Engineer: The target is a Bacteroidota SMP-30/gluconolactonase/LRE family protein: MPAWRQEAGDHECPLDLPEPGFTPVADNYEGKKFNSPNDAVQRSNGDLFFTDPPYGLEKRANDPAREIPFQGVYKVNGKGQVTLLTDSISRPNGIALTPDEKTLIVANSDPEKAIWYTFDLGSRDSLVNPGILMDVTGEVSQAPGLPDGLKIDSEGTIFASGPGGIWVFGKDRKLLGKIKVEGVASNCALDEKTSTLYITADSLILRVKM

The starting binder is this minibinder: MINLNDLSIKDALKFAAALFKLLAKLHTRADIEIRRISDDELLVKVTVSDDDDDDDPDTYEFVFDSDGNLRQIPAS

The two are predicted to dock like this:
Amino acid sequence: MPAWRQEAGDHECPLDLPEPGFTPVADNYEGKKFNSPNDAVQRSNGDLFFTDPPYGLEKRANDPAREIPFQGVYKVNGKGQVTLLTDSISRPNGIALTPDEKTLIVANSDPEKAIWYTFDLGSRDSLVNPGILMDVTGEVSQAPGLPDGLKIDSEGTIFASGPGGIWVFGKDRKLLGKIKVEGVASNCALDEKTSTLYITADSLILRVKM
Amino acid sequence: MINLNDLSIKDALKFAAALFKLLAKLHTRADIEIRRISDDELLVKVTVSDDDDDDDPDTYEFVFDSDGNLRQIPAS
Repeated sequence: MPAWRQEAGDHECPLDLPEPGFTPVADNYEGKKFNSPNDAVQRSNGDLFFTDPPYGLEKRANDPAREIPFQGVYKVNGKGQVTLLTDSISRPNGIALTPDEKTLIVANSDPEKAIWYTFDLGSRDSLVNPGILMDVTGEVSQAPGLPDGLKIDSEGTIFASGPGGIWVFGKDRKLLGKIKVEGVASNCALDEKTSTLYITADSLILRVKM
Repeated sequence: MINLNDLSIKDALKFAAALFKLLAKLHTRADIEIRRISDDELLVKVTVSDDDDDDDPDTYEFVFDSDGNLRQIPAS
């Protein structure tokens, strides 16, 4: 039963039937099991980009069941072929693709490097021109939350869960403001698998698996 | 605690997302705070500014009810 489920943060890892939303079609890289795949985005040609942080492992990065010693950002094509795009992000979590499909944005859920990274997709989808949408490491001590889920709508508006709420950026990557959900943010920390799916995914971030 | 099926939270977030799409066109910055004020109602507070340090940002308050209806309070 080793079908890759759509994210380790899917909260229930139960033996449920397939959930719509995204379809993991891979369970290993070079014969080694993923840590706990968390988020994914699909390109129009069917390729899937996803992140593999340790958060779904009981002991996280130190879990003895862990086979891949890094946290990767991957692509899988329609034939199930998996390509490692980078192993240099400490805790890759949310991932999104700009509407022109030329740029990936990856949330790093590391309290010492709370950053939304940007990468252009070069030849053969190599990650080039690494950049920073925003570094919010200084905000982590001021408000609960880390860079987590993110979504980009068809107009290029970026909705990114982070310290203190959902950070919103325009297509020019200028910060437009934040959406803060009082009370619910505290429950999101406890029930993040469910509330995050509604809060971070709703409207433009719609998730079908709830 | 918010239930997963709390439609008023979903409607408040849809409103917030739509507002930010408008604000992007107007080069306006806003912060949106959503807070539960009763079992059936969420307060939506919108603080609008133009990114300068003027001391008086405009603040608007709305209530979403459990049916997803939106109304402004206070009206003055």

Where do they meet?

Analyst: The binder's first strand pairs with the target's backbone from L176 to E182. Its first helix covers target F159, V168, I179 and I199, with binder K21 reaching target D153. All structures and outcomes here are computed, not measured.

Engineer: Tell me plainly whether E33V helps or harms binding.

Analyst: It is predicted to help. Binder E33, on the pairing strand, sits near target E182, like charge against like. Valine keeps the contact without that repulsion and suits a strand, which probably explains the gain. The binder repositions, and V33 carries forward.

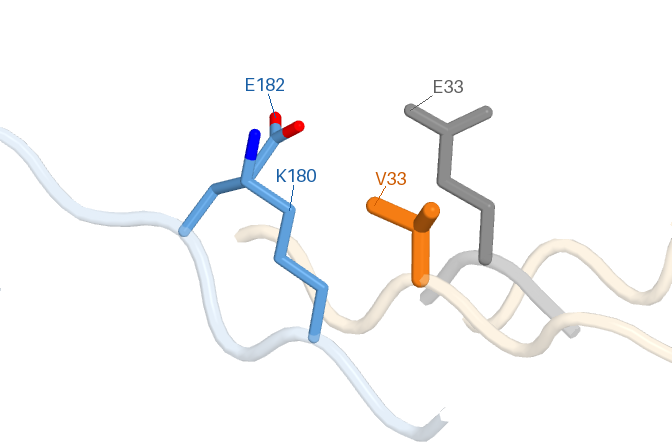
E33V beside target K180 and E182, with the old side chain gray, the new orange and target residues blue. Dashes in these pictures mark polar contacts in a single prediction; some don't hold up in repeat predictions, and the text doesn't count them.

Engineer: Does L26R make the binder less effective?

Analyst: No, it is about equally effective in the prediction. The pose moves, but neither side chain at this first-helix position touches the target consistently. L26 stays.

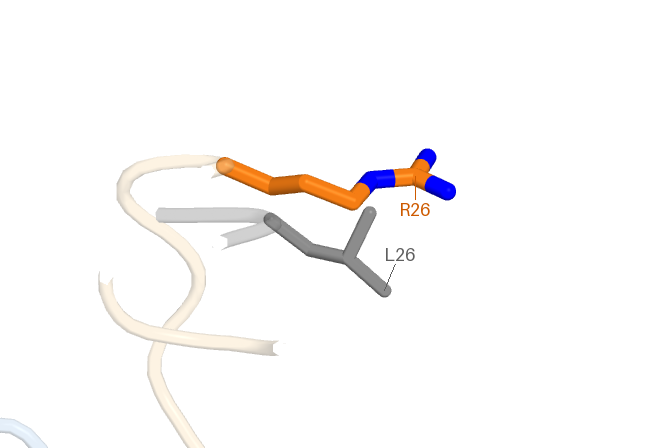
L26R, with no target residue close enough to draw.

Engineer: How does I34L affect the bound state?

Analyst: The modelled bound state is destabilised. Leucine keeps the strand's backbone hydrogen bonds to target K180 and E182, still meets V181 and adds I179. As the binder shifts, its K21 also reaches target E155. These contacts don't explain the loss; perhaps isoleucine's beta-branching suits the strand better. I34 stays.

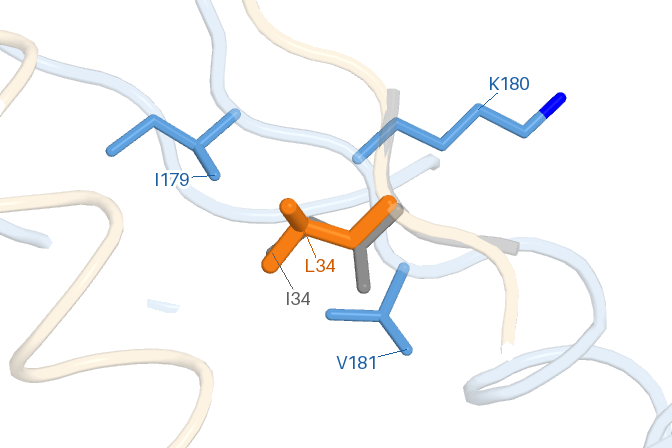
I34L near target I179, K180 and V181, with the old binder laid onto the new pose.

Engineer: Your verdict on I9L with D65N: tighter, looser or the same?

Analyst: About the same, as computed. The pose adjusts, and binder position 9, in the first helix, goes from grazing target L190 to grazing V181. Position 65, on the third strand, makes no lasting contact either way. Neither is kept.

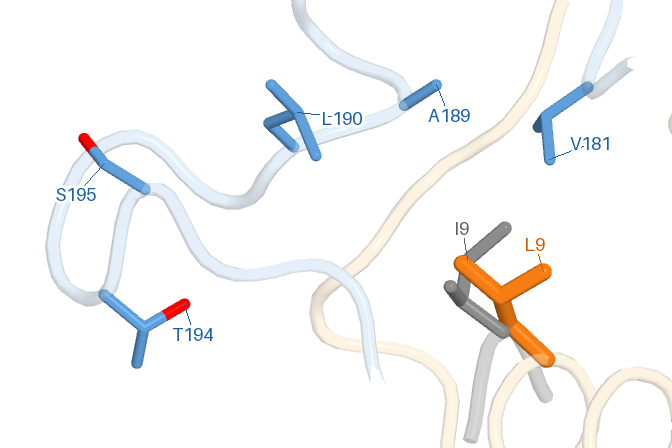
I9L near target V181, L190 and S195.

Engineer: How does binding shift, if at all, with A30V and I34D?

Analyst: Predicted binding falls sharply, and no reliable bound arrangement emerges. Both original residues hydrogen-bond to the target's backbone, A30 at L176 and I34 at K180 and E182. Aspartate plausibly puts charge against hydrophobic V181, though valine's added bulk could also matter. Both are dropped.

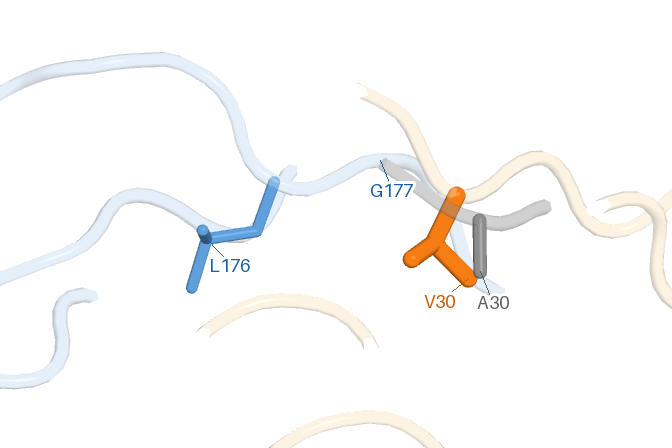
A30V near target L176 and G177, with the variant laid onto the earlier pose.

Engineer: Does L7P with F20I reduce the binder's hold?

Analyst: No, the predicted hold becomes firmer. In the first helix, position 7 stays off the target, while I20 retains phenylalanine's contacts with target V168, L176 and I179 but leaves G177. The smaller side chain may let the helix settle better: binder K21 gains target E155 and T157, and binder I2 meets G183. Neither mutation is isolated, and both carry forward.

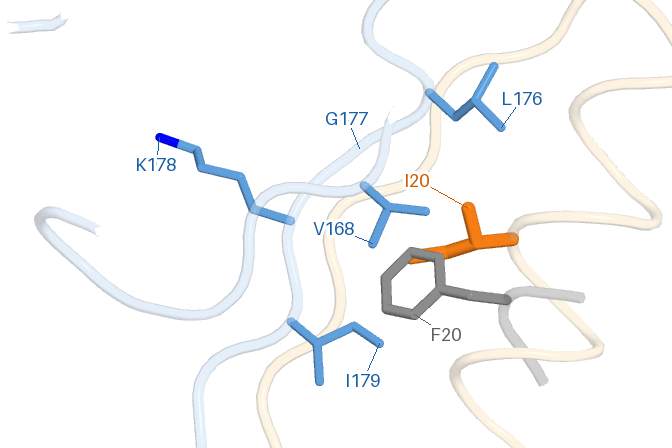
F20I among target V168, L176, G177 and I179.

Engineer: Does K21N help or harm?

Analyst: It harms predicted binding. From the helix, lysine forms salt bridges with target D153 and E155 and rests against T157. Shorter, neutral asparagine hydrogen-bonds to T157 but loses the charge pairing, apparently a poor trade. K21 stays.

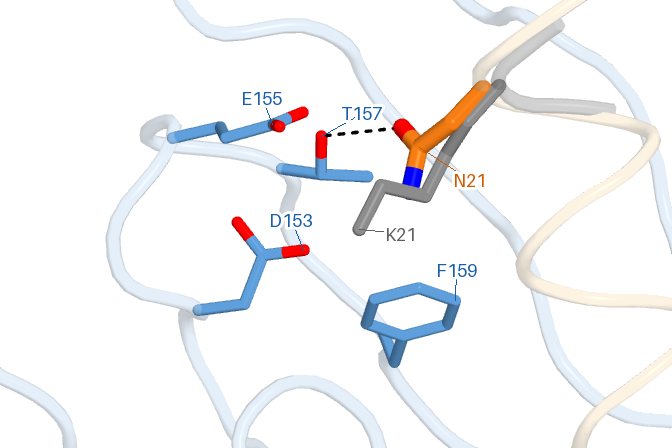
K21N near target D153, E155 and T157.

Engineer: Do D31E and I32H together make the binder less effective?

Analyst: Yes, far less in the prediction, with no trustworthy placement on the target. Binder D31 bonds to target K178's backbone, and I32 pairs with the backbone of K178 and K180. A longer acid or a polar ring could disrupt this central stretch of strand, but their effects can't be separated. Neither is kept.

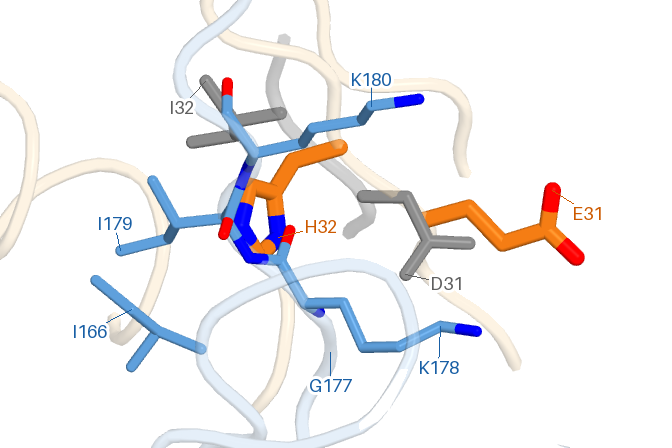
D31E and I32H near target K178, I179 and K180, with the variant laid onto the earlier pose.

Engineer: What do I2V and L4P do to the bound state?

Analyst: Its computed stability is essentially unaltered. In the binder's opening loop, valine touches target G183 as isoleucine does, while proline swaps leucine's contact with target V208 for a faint one with L197. The best design so far stands.

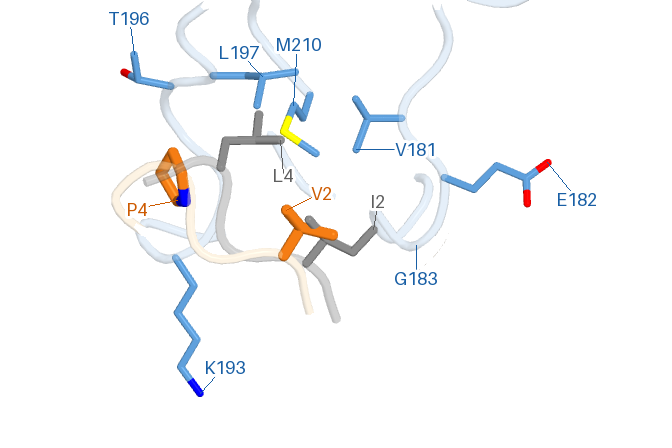
I2V and L4P near target V181, G183 and L197.

Engineer: Tighter, looser or the same with I32K and D51K?

Analyst: Much looser, the prediction says, and the binder can't be placed with confidence. Loop residue D51 has no stable contact to lose, whereas I32 anchors the strand pairing. Losing isoleucine again, now for a positive charge near target K178 and K180, is the likelier cause, though it isn't isolated. Both are dropped.

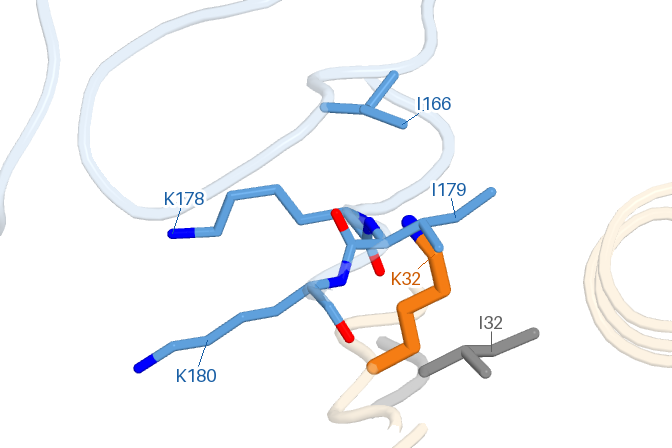
I32K near target K178, I179 and K180, with the variant laid onto the earlier pose.

Engineer: Does binding shift with M1S?

Analyst: Not appreciably, as modelled. The binder's terminal methionine only brushes target G183 and A185, so serine's loss of those contacts seems to cost little. M1 stays.

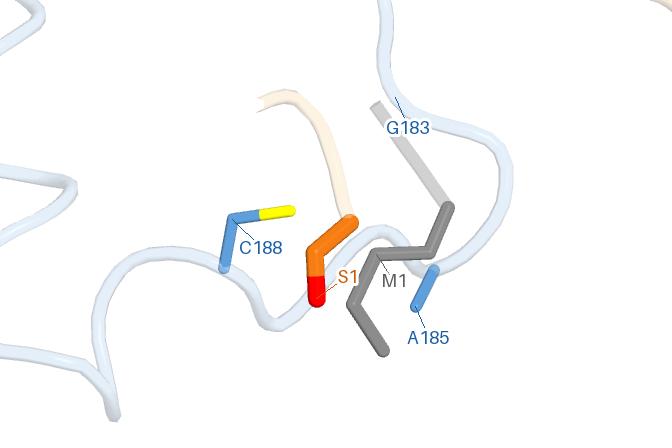
M1S near target G183 and A185.

Engineer: Does I2V with D51M loosen the hold?

Analyst: No, it is expected to be firmer. The binder resettles, with V2 touching target V181 and V184 as well as G183. In its loop, M51 lies against target K174 and L176, where aspartate makes no regular contact. Methionine's long nonpolar chain may be the source, since I2V with L4P brings no gain, but neither mutation appears alone. Both carry forward.

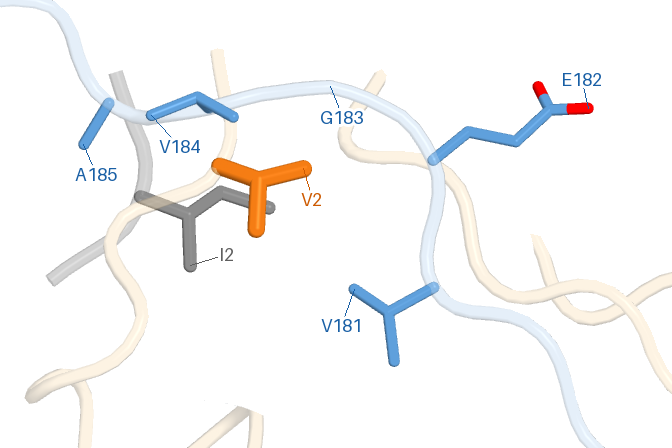
I2V near target V181, G183 and V184.

Engineer: Do I9L and I73V help or harm?

Analyst: Neither, really, by prediction. L9 gains contact with target V181, while loop position 73 remains clear of the target. Binder M1 loses target A185 and V2 loses G183, possibly offsetting that. Neither is kept.

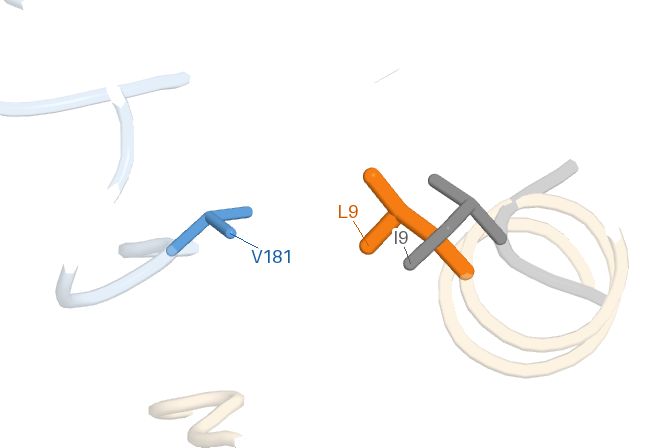
I9L beside target V181.

Engineer: Is the binder less effective with D50P?

Analyst: No, predicted binding is about equal. Position 50, on the binder's second strand, has no persistent target contact as either residue. D50 stays.

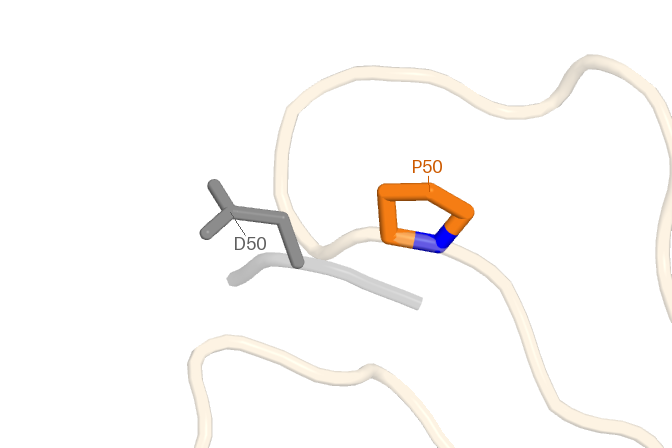
D50P, with no target residue close enough to draw.

Engineer: How would you characterise the bound state with I9L and E61A?

Analyst: Practically unaltered in the model. L9 again meets target V181, and third-strand position 61 stays out of the interface. Binder L4 and K14 gain target T196 and T200, respectively, yet the added contacts bring no clear benefit. Neither mutation is kept.

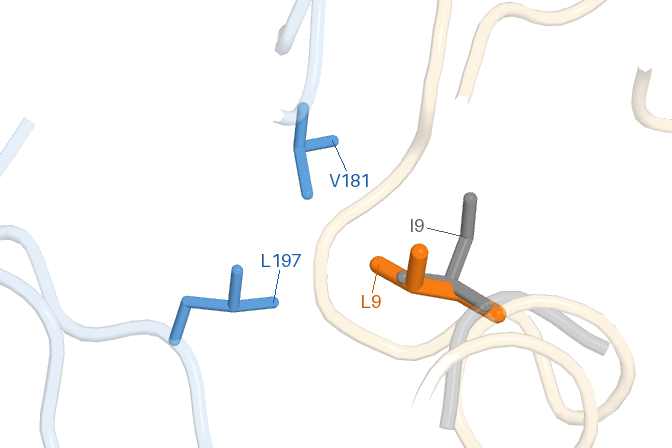
I9L near target V181 and L197.

Engineer: Which design comes out best?

Analyst: The one carrying I2V, L7P, F20I, E33V and D51M, predicted to bind far better than the start, with a confidently modelled interface: MVNLNDPSIKDALKFAAALIKLLAKLHTRADIVIRRISDDELLVKVTVSDMDDDDDPDTYEFVFDSDGNLRQIPAS

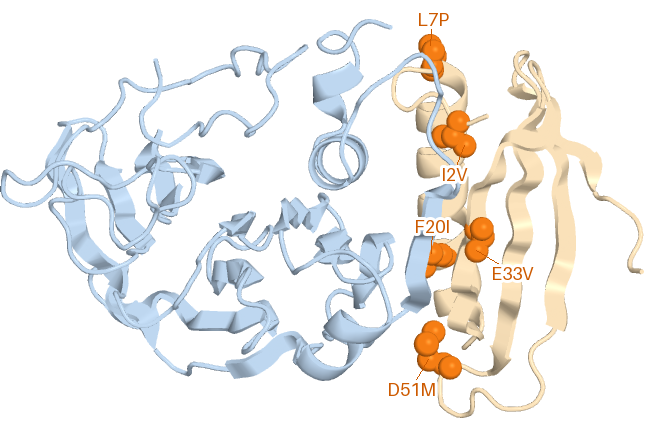
The final complex, with the target pale blue, the binder pale orange and mutated side chains as orange spheres.

Engineer: So what does this target want?

Analyst: The predictions favor a binder strand, positions 30 to 34, paired with target L176 to E182, with isoleucine at 32 and 34 and uncharged valine at 33. On the helix, they favor nonpolar L13, A16, A17 and I20 over the hydrophobic patch, and positive K21 facing target D153 and E155. Nonpolar V2 and M51 suit the edges, although their support, like I20's, comes from paired mutations.

They disfavor an acid at 33 beside target E182, losing the charge at 21, and even leucine at 34. Every round placing a polar or charged residue at 32 or 34 fares far worse, always alongside another mutation. Extra peripheral contacts, like L9's, don't by themselves improve predicted binding.